Side-chain changes in a nanobody against dynein light chain roadblock

Target, dynein light chain roadblock from Eumetazoa: MSEVEETLKRIGSHKGVIGIIVVNQEGIPIRTTLDNSTTVQYAGLIHQLTAKARSTVRDIDPQNDLTFLRIRSKKHEIMVAPEKEYMLIVIQNPGIAERSS

Starting binder, a 121-residue nanobody: DVQLVESGGGLVQAGGSLRLSCAASGFTGFTIDMYWGRQAPGKGREWVSDIIRINGNTYYASSVKGRFTISRDNAKNTLYLQMNNLKPEDTALYYCVKLGLPSLDSLIVVWGQGTQVTVSS

Structure prediction before any mutation:
Amino acid sequence: MSEVEETLKRIGSHKGVIGIIVVNQEGIPIRTTLDNSTTVQYAGLIHQLTAKARSTVRDIDPQNDLTFLRIRSKKHEIMVAPEKEYMLIVIQNPGIAERSS
Amino acid sequence: DVQLVESGGGLVQAGGSLRLSCAASGFTGFTIDMYWGRQAPGKGREWVSDIIRINGNTYYASSVKGRFTISRDNAKNTLYLQMNNLKPEDTALYYCVKLGLPSLDSLIVVWGQGTQVTVSS
């Protein structure tokens, strides 16, 4: 429909990419390539986990901040890029994130 | 604010090569994806290749896979498209496109003006 939605759908259709979710500061999804129930599940859980990870990084070194979180499991890899106003979540097949062109 | 300026197009014989560049300026937000698209005369826009920022992976349309290579120079904030073994059907206006979050509330797409590639037989 919109150019933004078309671009997100294409990126989400790339080989190895399962889905892309953009989440605001409050953990509410604002864009997604996945169904609603999956989106809400990932957004909520990853928002809470990322908040804890950021706290951990800052507790170890108050001059530092979390810039990237990668979670690899048996079936998936979840990559999280937190920003000040939003957070990008990409779910992909394991092994793809270890290769760059 | 955000500007994308393409260069490197031109006239080339079939089988030849060109390297396109896209210089980005004024960007202050987060980039999700940068990609090359193209539009042949009388046809719609076609996605060509992208490089996803978060995972660094590159992807190609089937019509160009094996012949085109996308790359990015983060120090120069520049996106490249190396085009080898060019064919007349590659003739098009080539666009650089960025999907990003320049401010608090909006996910937007920013377009360049395009650079013309013409492949003669």
């Amino acid at each position: 429909m919109s150019e933004v939605e078309e671009t997100l759908k294409r990126i989400g259709s790339h080989k190895g990419v399962i889905g892309i979710i953009v989440v605001n500061q409050e953990g509410i999804p604002i864009r997604t390539t996945l169904d609603n129930s999956t989106t809400v599940q990932y957004a909520g859980l990853i928002h809470q986990l990322t908040a804890k990870a950021r706290s951990t990084v800052r507790d170890i070194d108050p001059q530092n901040d979390l810039t990237f979180l990668r979670i690899r499991s048996k079936k998936h890899e979840i990559m999280v890029a937190p920003e000040k106003e939003y957070m990008l979540i990409v779910i992909q097949n394991p092994g793809i994130a270890e290769r760059s062109s | 604010d955000v500007q994308l300026v393409e260069s490197g197009g031109g006239l080339v014989q079939a089988g030849g090569s060109l390297r396109l560049s896209c210089a980005a300026s004024g960007f202050t937000g987060f980039t999700i994806d940068m990609y090359w698209g193209r539009q042949a005369p009388g046809k719609g826009r076609e996605w060509v290749s992208d490089i996803i920022r978060i995972n660094g992976n590159t992807y190609y349309a089937s019509s160009v896979k094996g012949r085109f290579t996308i790359s990015r120079d983060n120090a120069k904030n520049t996106l490249y498209l190396q085009m080898n073994n060019l064919k007349p059907e590659d003739t098009a206006l080539y666009y650089c496109v960025k999907l990003g979050l320049p401010s608090l509330d909006s996910l937007i797409v920013v377009w360049g003006q395009g650079t013309q590639v013409t492949v003669s037989s």

The site spanned the target's N-terminal helix (Glu3 to Ile11), the following loop at His14, and a largely hydrophobic sheet surface (Met79, Ala81, Tyr86, Leu88, Val90) bordered by acidic Glu83 and Glu85. The nanobody met it with all three binding loops, CDR1 to CDR3, and with framework Trp47 and Trp111. Numbering is sequential along each chain and follows no antibody scheme.

All structures and effects described here were computed, and none was measured by experiment. Each mutant was compared with the parent sequence, meaning the best design up to that point, and every change was made in the binder.

1. Asn55→Thr + Asp105→Ala. In CDR2, Asn55 lay against target Met79 and hydrogen-bonded to target Gln92, while Asp105 in CDR3 had no stable partner. Under this mutant, interaction with the target was predicted to be favoured. Thr55 kept the methionine contact without the hydrogen bond, and Ala105 grazed target Tyr86. Threonine's methyl group may have suited the hydrophobic sheet, or removing a charge may have helped near the acidic border. Both changes were carried forward.

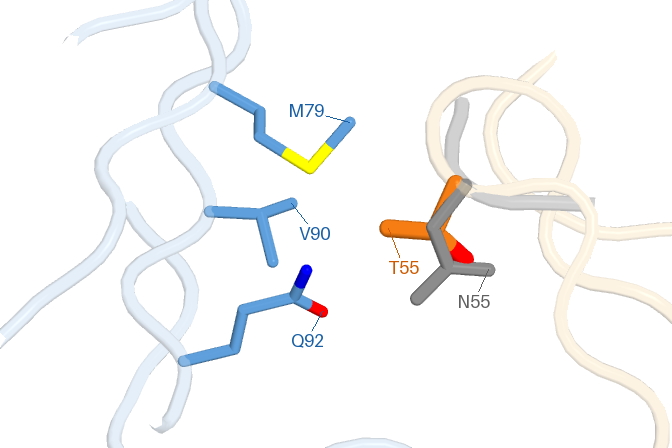
Asn55→Thr beside target Met79, Val90 and Gln92, with the old side chain gray, the new one orange and target residues blue. Only one of the repeated predictions is pictured each time, with dashes for its possible hydrogen bonds; only those that persist from model to model count as bonds in the text.

2. Phe30→Arg + Tyr35→Gln. In CDR1, Phe30 rested on target Glu83 and Leu88, and Tyr35 on target Thr7 and Arg10. Were the binder to take on both, the predicted result would be improved binding. Arg30 formed a salt bridge with target Glu85, Gln35 hydrogen-bonded to target Arg10, and binder Asn57 reached target Ala97. Binder Asp33 and Asp50 lost their salt bridges to that arginine, and Ile54 left target Phe68. Polar side chains plausibly suited these charged surroundings, and both entered the parent sequence.

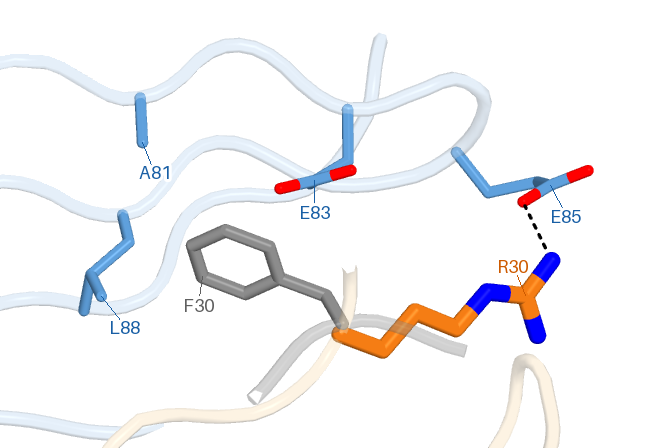
Phe30→Arg with target Ala81, Glu83, Glu85 and Leu88.

3. Gln35→Ser + Val109→Asn. Gln35 hydrogen-bonded to target Arg10, and Val109 in CDR3 sat against target Glu3 and Val4. The computed call: far worse. No reliable bound structure emerged. Serine may have been too short to reach the arginine, or asparagine too polar to replace valine against the helix, but the two effects could not be separated.

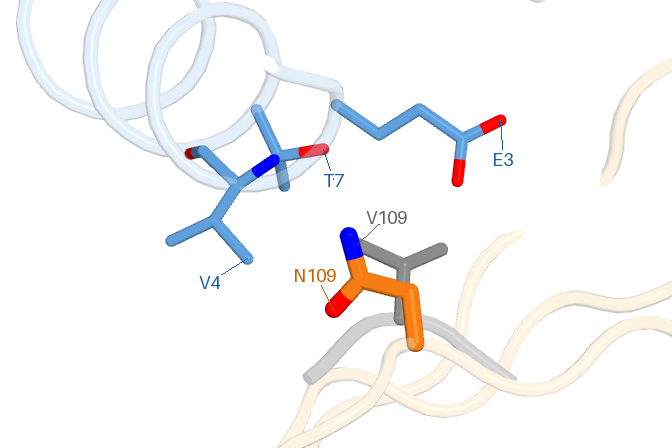
Val109→Asn laid onto the parent's pose, with target Glu3, Val4 and Thr7.

4. Ile54→Phe. In CDR2, Ile54 nestled among target Met79, Val80, Ala81, Leu88 and Val90. Predicted binding by this mutant trailed far behind that of the parent sequence. The binder could not be placed with confidence, so the new contacts were unknown. Both residues are hydrophobic, which suggested a problem of shape: a broad, rigid ring probably did not fit where the branched chain had.

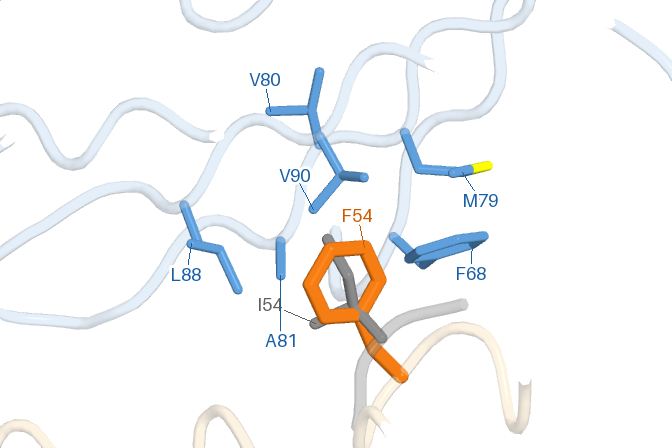
Ile54→Phe among target Phe68, Met79, Val80, Ala81, Leu88 and Val90.

5. Arg30→Phe + Leu104→Asp. Both old residues met target Glu85, Arg30 through a salt bridge and Leu104 of CDR3 through packing. Under this mutant, the modelled interaction was essentially unaffected. Phe30 lay against target Glu83, Tyr86 and Leu88, Asp104 brushed the same tyrosine, and binder Asn57 left target Ala97. Aromatic packing may have made up for the lost charge pair. The parent sequence was retained.

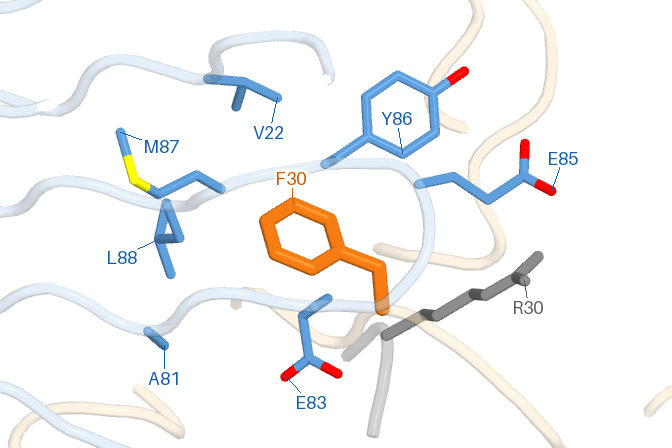
Arg30→Phe with target Val22, Ala81, Glu83, Glu85, Tyr86, Met87 and Leu88.

6. Asp50→Thr + Leu104→Gln. Asp50 in CDR2 touched and hydrogen-bonded to target His14, while Leu104 leaned on target Glu85. Were the binder to adopt this pair, a large loss of binding would be expected. The model gave no dependable complex. Losing the carboxylate that partnered the histidine was a plausible cause, although Gln104 could also have contributed.

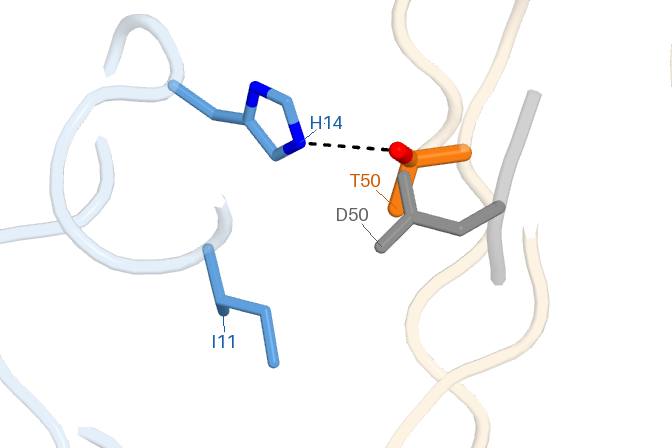
Asp50→Thr beside target Ile11 and His14.

7. Val109→Glu. Val109 covered target Glu3 and Val4 at the start of the helix. The predicted call: far worse. Although the bound arrangement was uncertain, this single change showed that the position was sensitive. Glutamate probably brought a negative charge close to target Glu3 while also removing a compact nonpolar partner for target Val4.

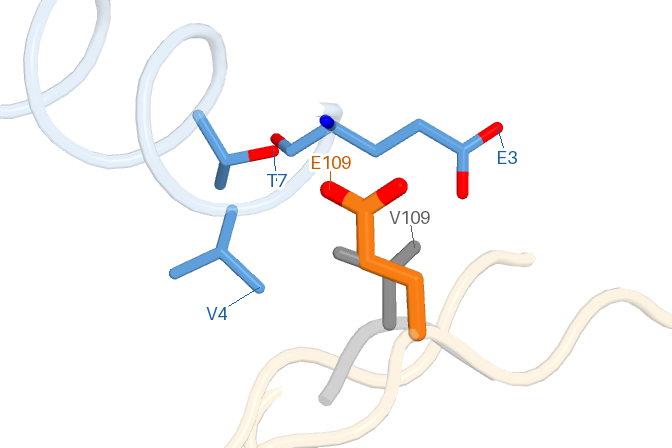
Val109→Glu laid onto the parent's pose, with target Glu3, Val4 and Thr7.

8. Ala105→Ser. In the parent sequence, Ala105 made no lasting contact with the target. Computed binding by the mutant resembled that of the parent. Ser105 found no steady partner either, so the added hydroxyl presumably had little to gain or disturb. Alanine was kept.

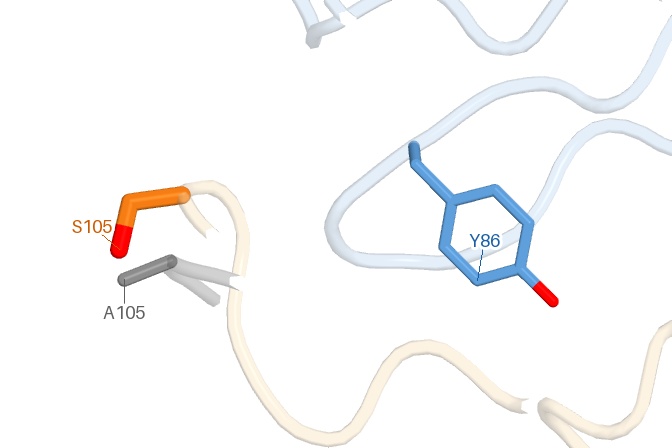
Ala105→Ser with target Tyr86.

9. Tyr59→Glu + Ile108→Val. Tyr59 in CDR2 lay against target His14, whereas Ile108 in CDR3 only skimmed target Val4. Under this mutant, interaction was predicted to be strongly disfavoured. There was no trustworthy structure to inspect. Glutamate lacks the flat ring that tyrosine offered the histidine, but shortening residue 108 might also have altered CDR3, so neither change could be blamed alone.

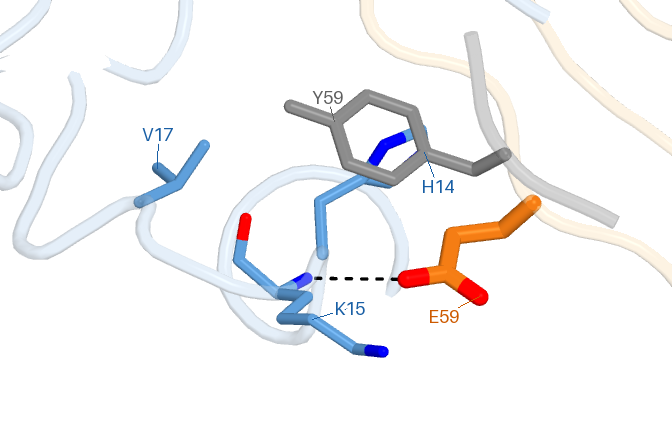
Tyr59→Glu with target His14, Lys15 and Val17.

10. Asp33→Phe. Asp33 in CDR1 touched target Ile11. Were the binder to take on phenylalanine here, the modelled result would be a loss of binding. The ring kept that contact and reached target Ile20 and Leu88. Binder Ile54 regained target Phe68, but both Ile54 and Thr55 left target Val90, and Asn57 left target Ala97. The bulkier residue seemed to win its own contacts at the cost of displacing CDR2.

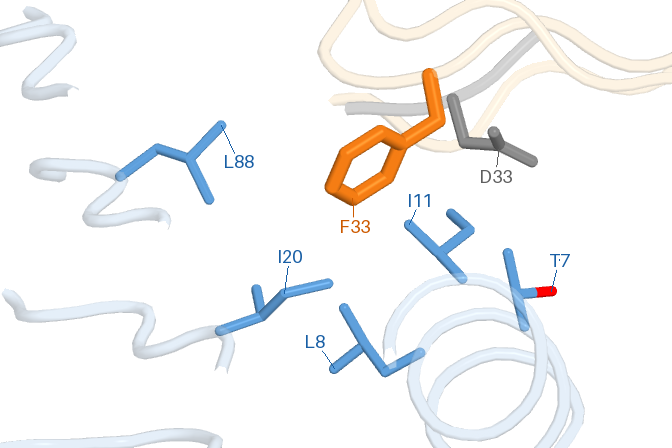
Asp33→Phe among target Thr7, Leu8, Ile11, Ile20 and Leu88.

11. Gln35→Tyr + Val109→Glu. Both old residues faced the helix, Gln35 bonding to target Arg10 and Val109 resting on target Glu3 and Val4. The computed call: far worse. No convincing placement of the binder was found. Glu109 had been very damaging alone in mutant 7, so this pair revealed little about the tyrosine.

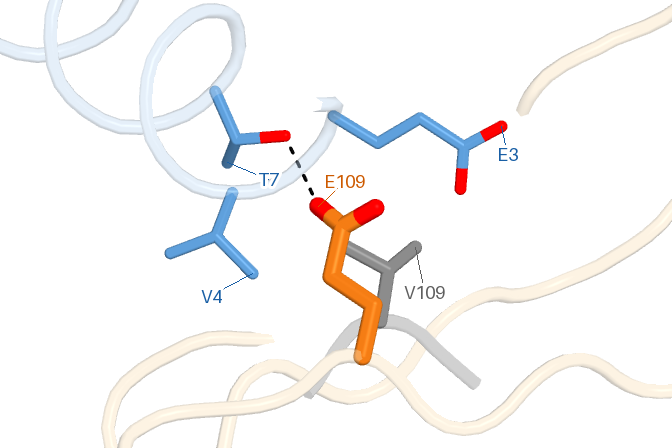
Val109→Glu beside target Glu3, Val4 and Thr7.

12. Leu101→Ile. Leu101 in CDR3 rested against target Tyr86. Predicted binding by this mutant surpassed that of the parent sequence. Ile101 held the same contact and binder Leu107 gained one with target Val22, although Arg30 lost its salt bridge to target Glu85. Moving the side-chain branch nearer the backbone may have settled CDR3 more snugly on the sheet. The change was carried forward.

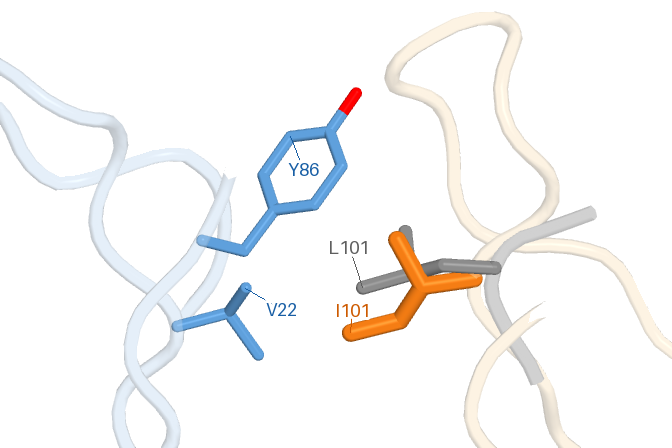
Leu101→Ile with target Val22 and Tyr86.

13. Pro102→Leu + Ser103→Arg. In CDR3, Pro102 had no consistent target contact and Ser103 only grazed target Glu85. Under this mutant, the computed interaction was favoured. Arg103 lay against that glutamate, and Leu102 lightly touched target Tyr86. Binder Arg30 gained contact with target Tyr86, and Ile54 with target Phe68 and Val80, while binder Arg53 lost a salt bridge to target Glu83 and binder Leu99 left target Val4. Positive charge by the acidic loop may have helped, as may release of proline's backbone constraint. Both changes joined the parent sequence.

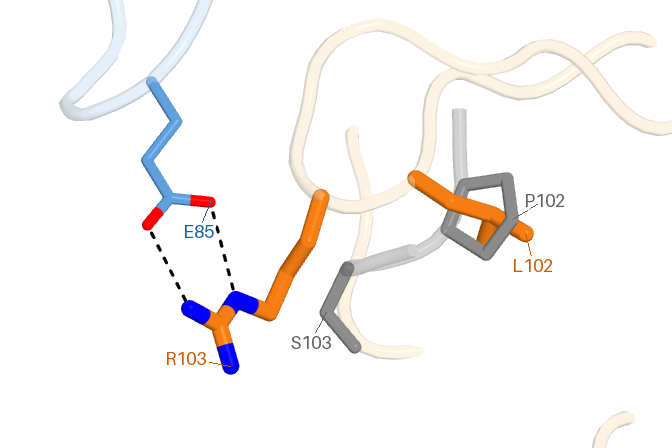
Pro102→Leu + Ser103→Arg with target Glu85.

14. Gln35→Tyr + Ile108→Val. By now Gln35 only brushed target Thr7 and Arg10, and Ile108 still skimmed target Val4. Were the binder to accept both changes, the predicted result would be a large loss of binding. Tyr35 pressed on target Arg10, which regained salt bridges with binder Asp33 and Asp50, and Val108 remained marginal. Binder Leu99 recovered target Val4, while binder Thr55 left target Gln92. These mostly added contacts did not explain the loss.

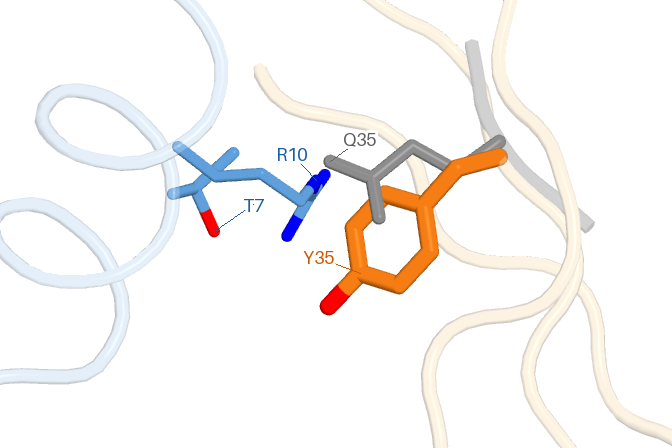
Gln35→Tyr beside target Thr7 and Arg10.

15. Gln35→Tyr. The glutamine, in light contact with target Thr7 and Arg10, was this time replaced alone. The predicted call: far worse. The contacts shifted as in mutant 14, so tyrosine was sufficient for the loss, and its removal had probably helped mutant 2. The ring may have imposed a poorer overall seating on the helix, though the contacts gave no clear cause. Extra salt bridges were no guarantee of a better prediction.

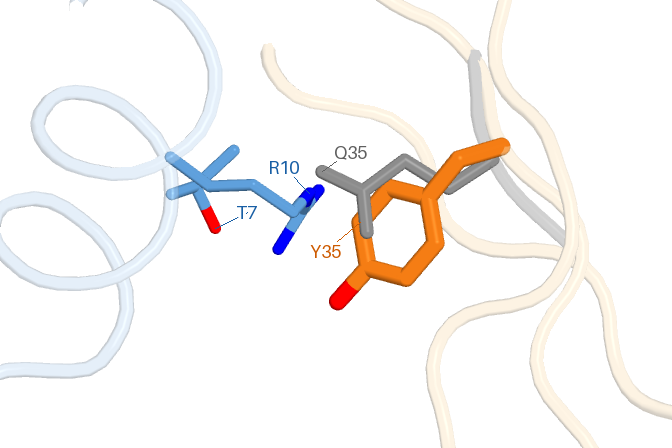
Gln35→Tyr with target Thr7 and Arg10.

16. Val109→Glu. In the updated parent sequence, Val109 still sat on target Glu3 and Val4. Modelled binding by the mutant fell far short of the parent's, again without a credible complex. The intervening CDR3 changes had apparently done nothing to accommodate an acid near target Glu3.

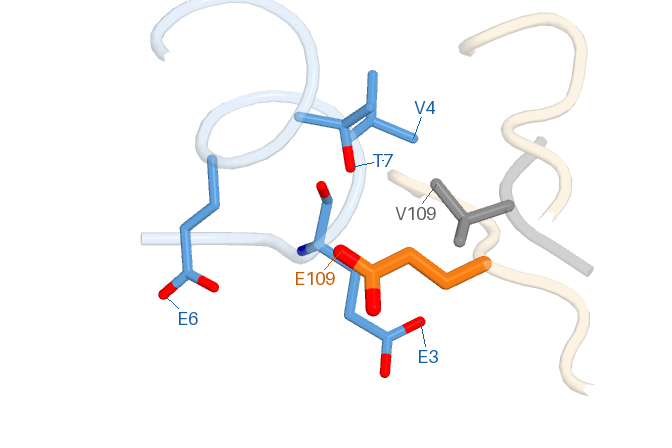
Val109→Glu laid onto the parent's pose, with target Glu3, Val4, Glu6 and Thr7.

17. Gln35→Tyr + Val109→Glu. Gln35 lightly touched target Thr7 and Arg10, and Val109 lay on target Glu3 and Val4. Under this mutant, interaction was expected to be strongly disfavoured. This time a structure could be read. Glu109 kept valine's contacts and hydrogen-bonded to target Thr7, but its charge lay close to target Glu3, supporting the repulsion inferred earlier. Tyr35 met target Thr7 and Arg10, and binder Ile54 left target Val80. Salt bridges from binder Asp33 and Asp50 to target Arg10, and from binder Arg45 to target Glu3, did not compensate.

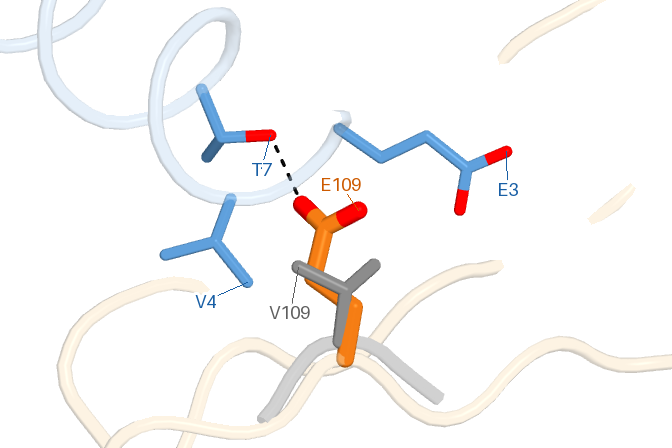
Val109→Glu with target Glu3, Val4 and Thr7.

18. Ile108→Val + Val109→Glu. Ile108 made glancing contact with target Val4, and Val109 fuller contact with target Glu3 and Val4. Were the binder to take on both, the computed result would be a large loss of binding. The binding geometry was unresolved. Glu109 could account for the outcome by itself, leaving the effect of Val108 unknown.

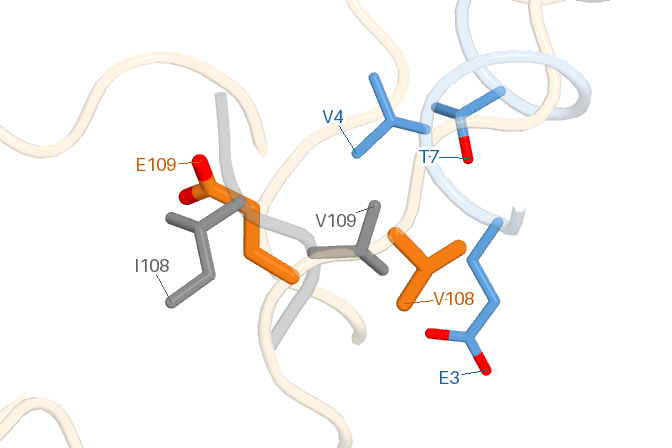
Ile108→Val + Val109→Glu laid onto the parent's pose, with target Glu3, Val4 and Thr7.

The best design overall was mutant 13, carrying Phe30→Arg + Tyr35→Gln + Asn55→Thr + Leu101→Ile + Pro102→Leu + Ser103→Arg + Asp105→Ala. Its interface was modelled with confidence, and it was predicted to bind far better than the starting nanobody.

Final sequence: DVQLVESGGGLVQAGGSLRLSCAASGFTGRTIDMQWGRQAPGKGREWVSDIIRITGNTYYASSVKGRFTISRDNAKNTLYLQMNNLKPEDTALYYCVKLGILRLASLIVVWGQGTQVTVSS

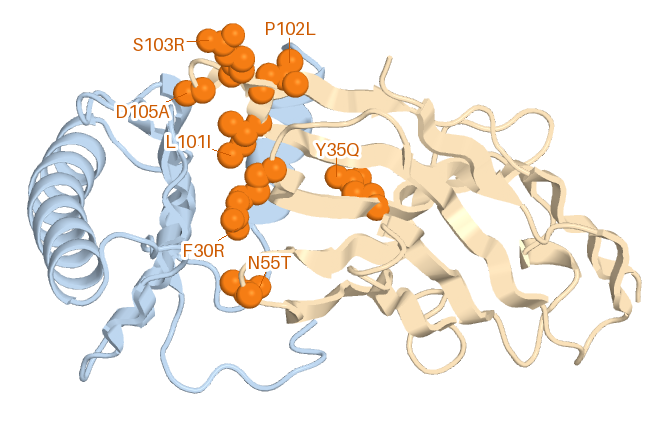
The final complex, with the target pale blue, the binder pale orange and side chains that differ from the start as orange spheres.

On the target's sheet, the predictions favoured compact, branched side chains. Binder Ile54 filled the hydrophobic patch around target Met79, Leu88 and Val90, with binder Thr55 alongside. Binder Ile101 met target Tyr86 and Leu88, and binder Leu107 spanned helix and sheet. At the acidic border, binder Arg30 finally paired with target Glu83 and binder Arg103 lay against target Glu85, although neither arginine's benefit was isolated.

Along the helix and the following loop, the favoured binder had glutamine at 35 and a small nonpolar valine at 109. It retained Trp47, Asp50 and Tyr59 around target His14, and Trp111 against target Glu3. Binder position 105 tolerated either alanine or serine.

The predictions argued against aromatic bulk at binder positions 35 and 54, less strongly at 33, and against negative charge at 109. Replacing binder Asp50 or Tyr59 also looked risky, though each was tested only in a pair. Overall, they favoured a close fit of shape and compatible charge over simply adding contacts.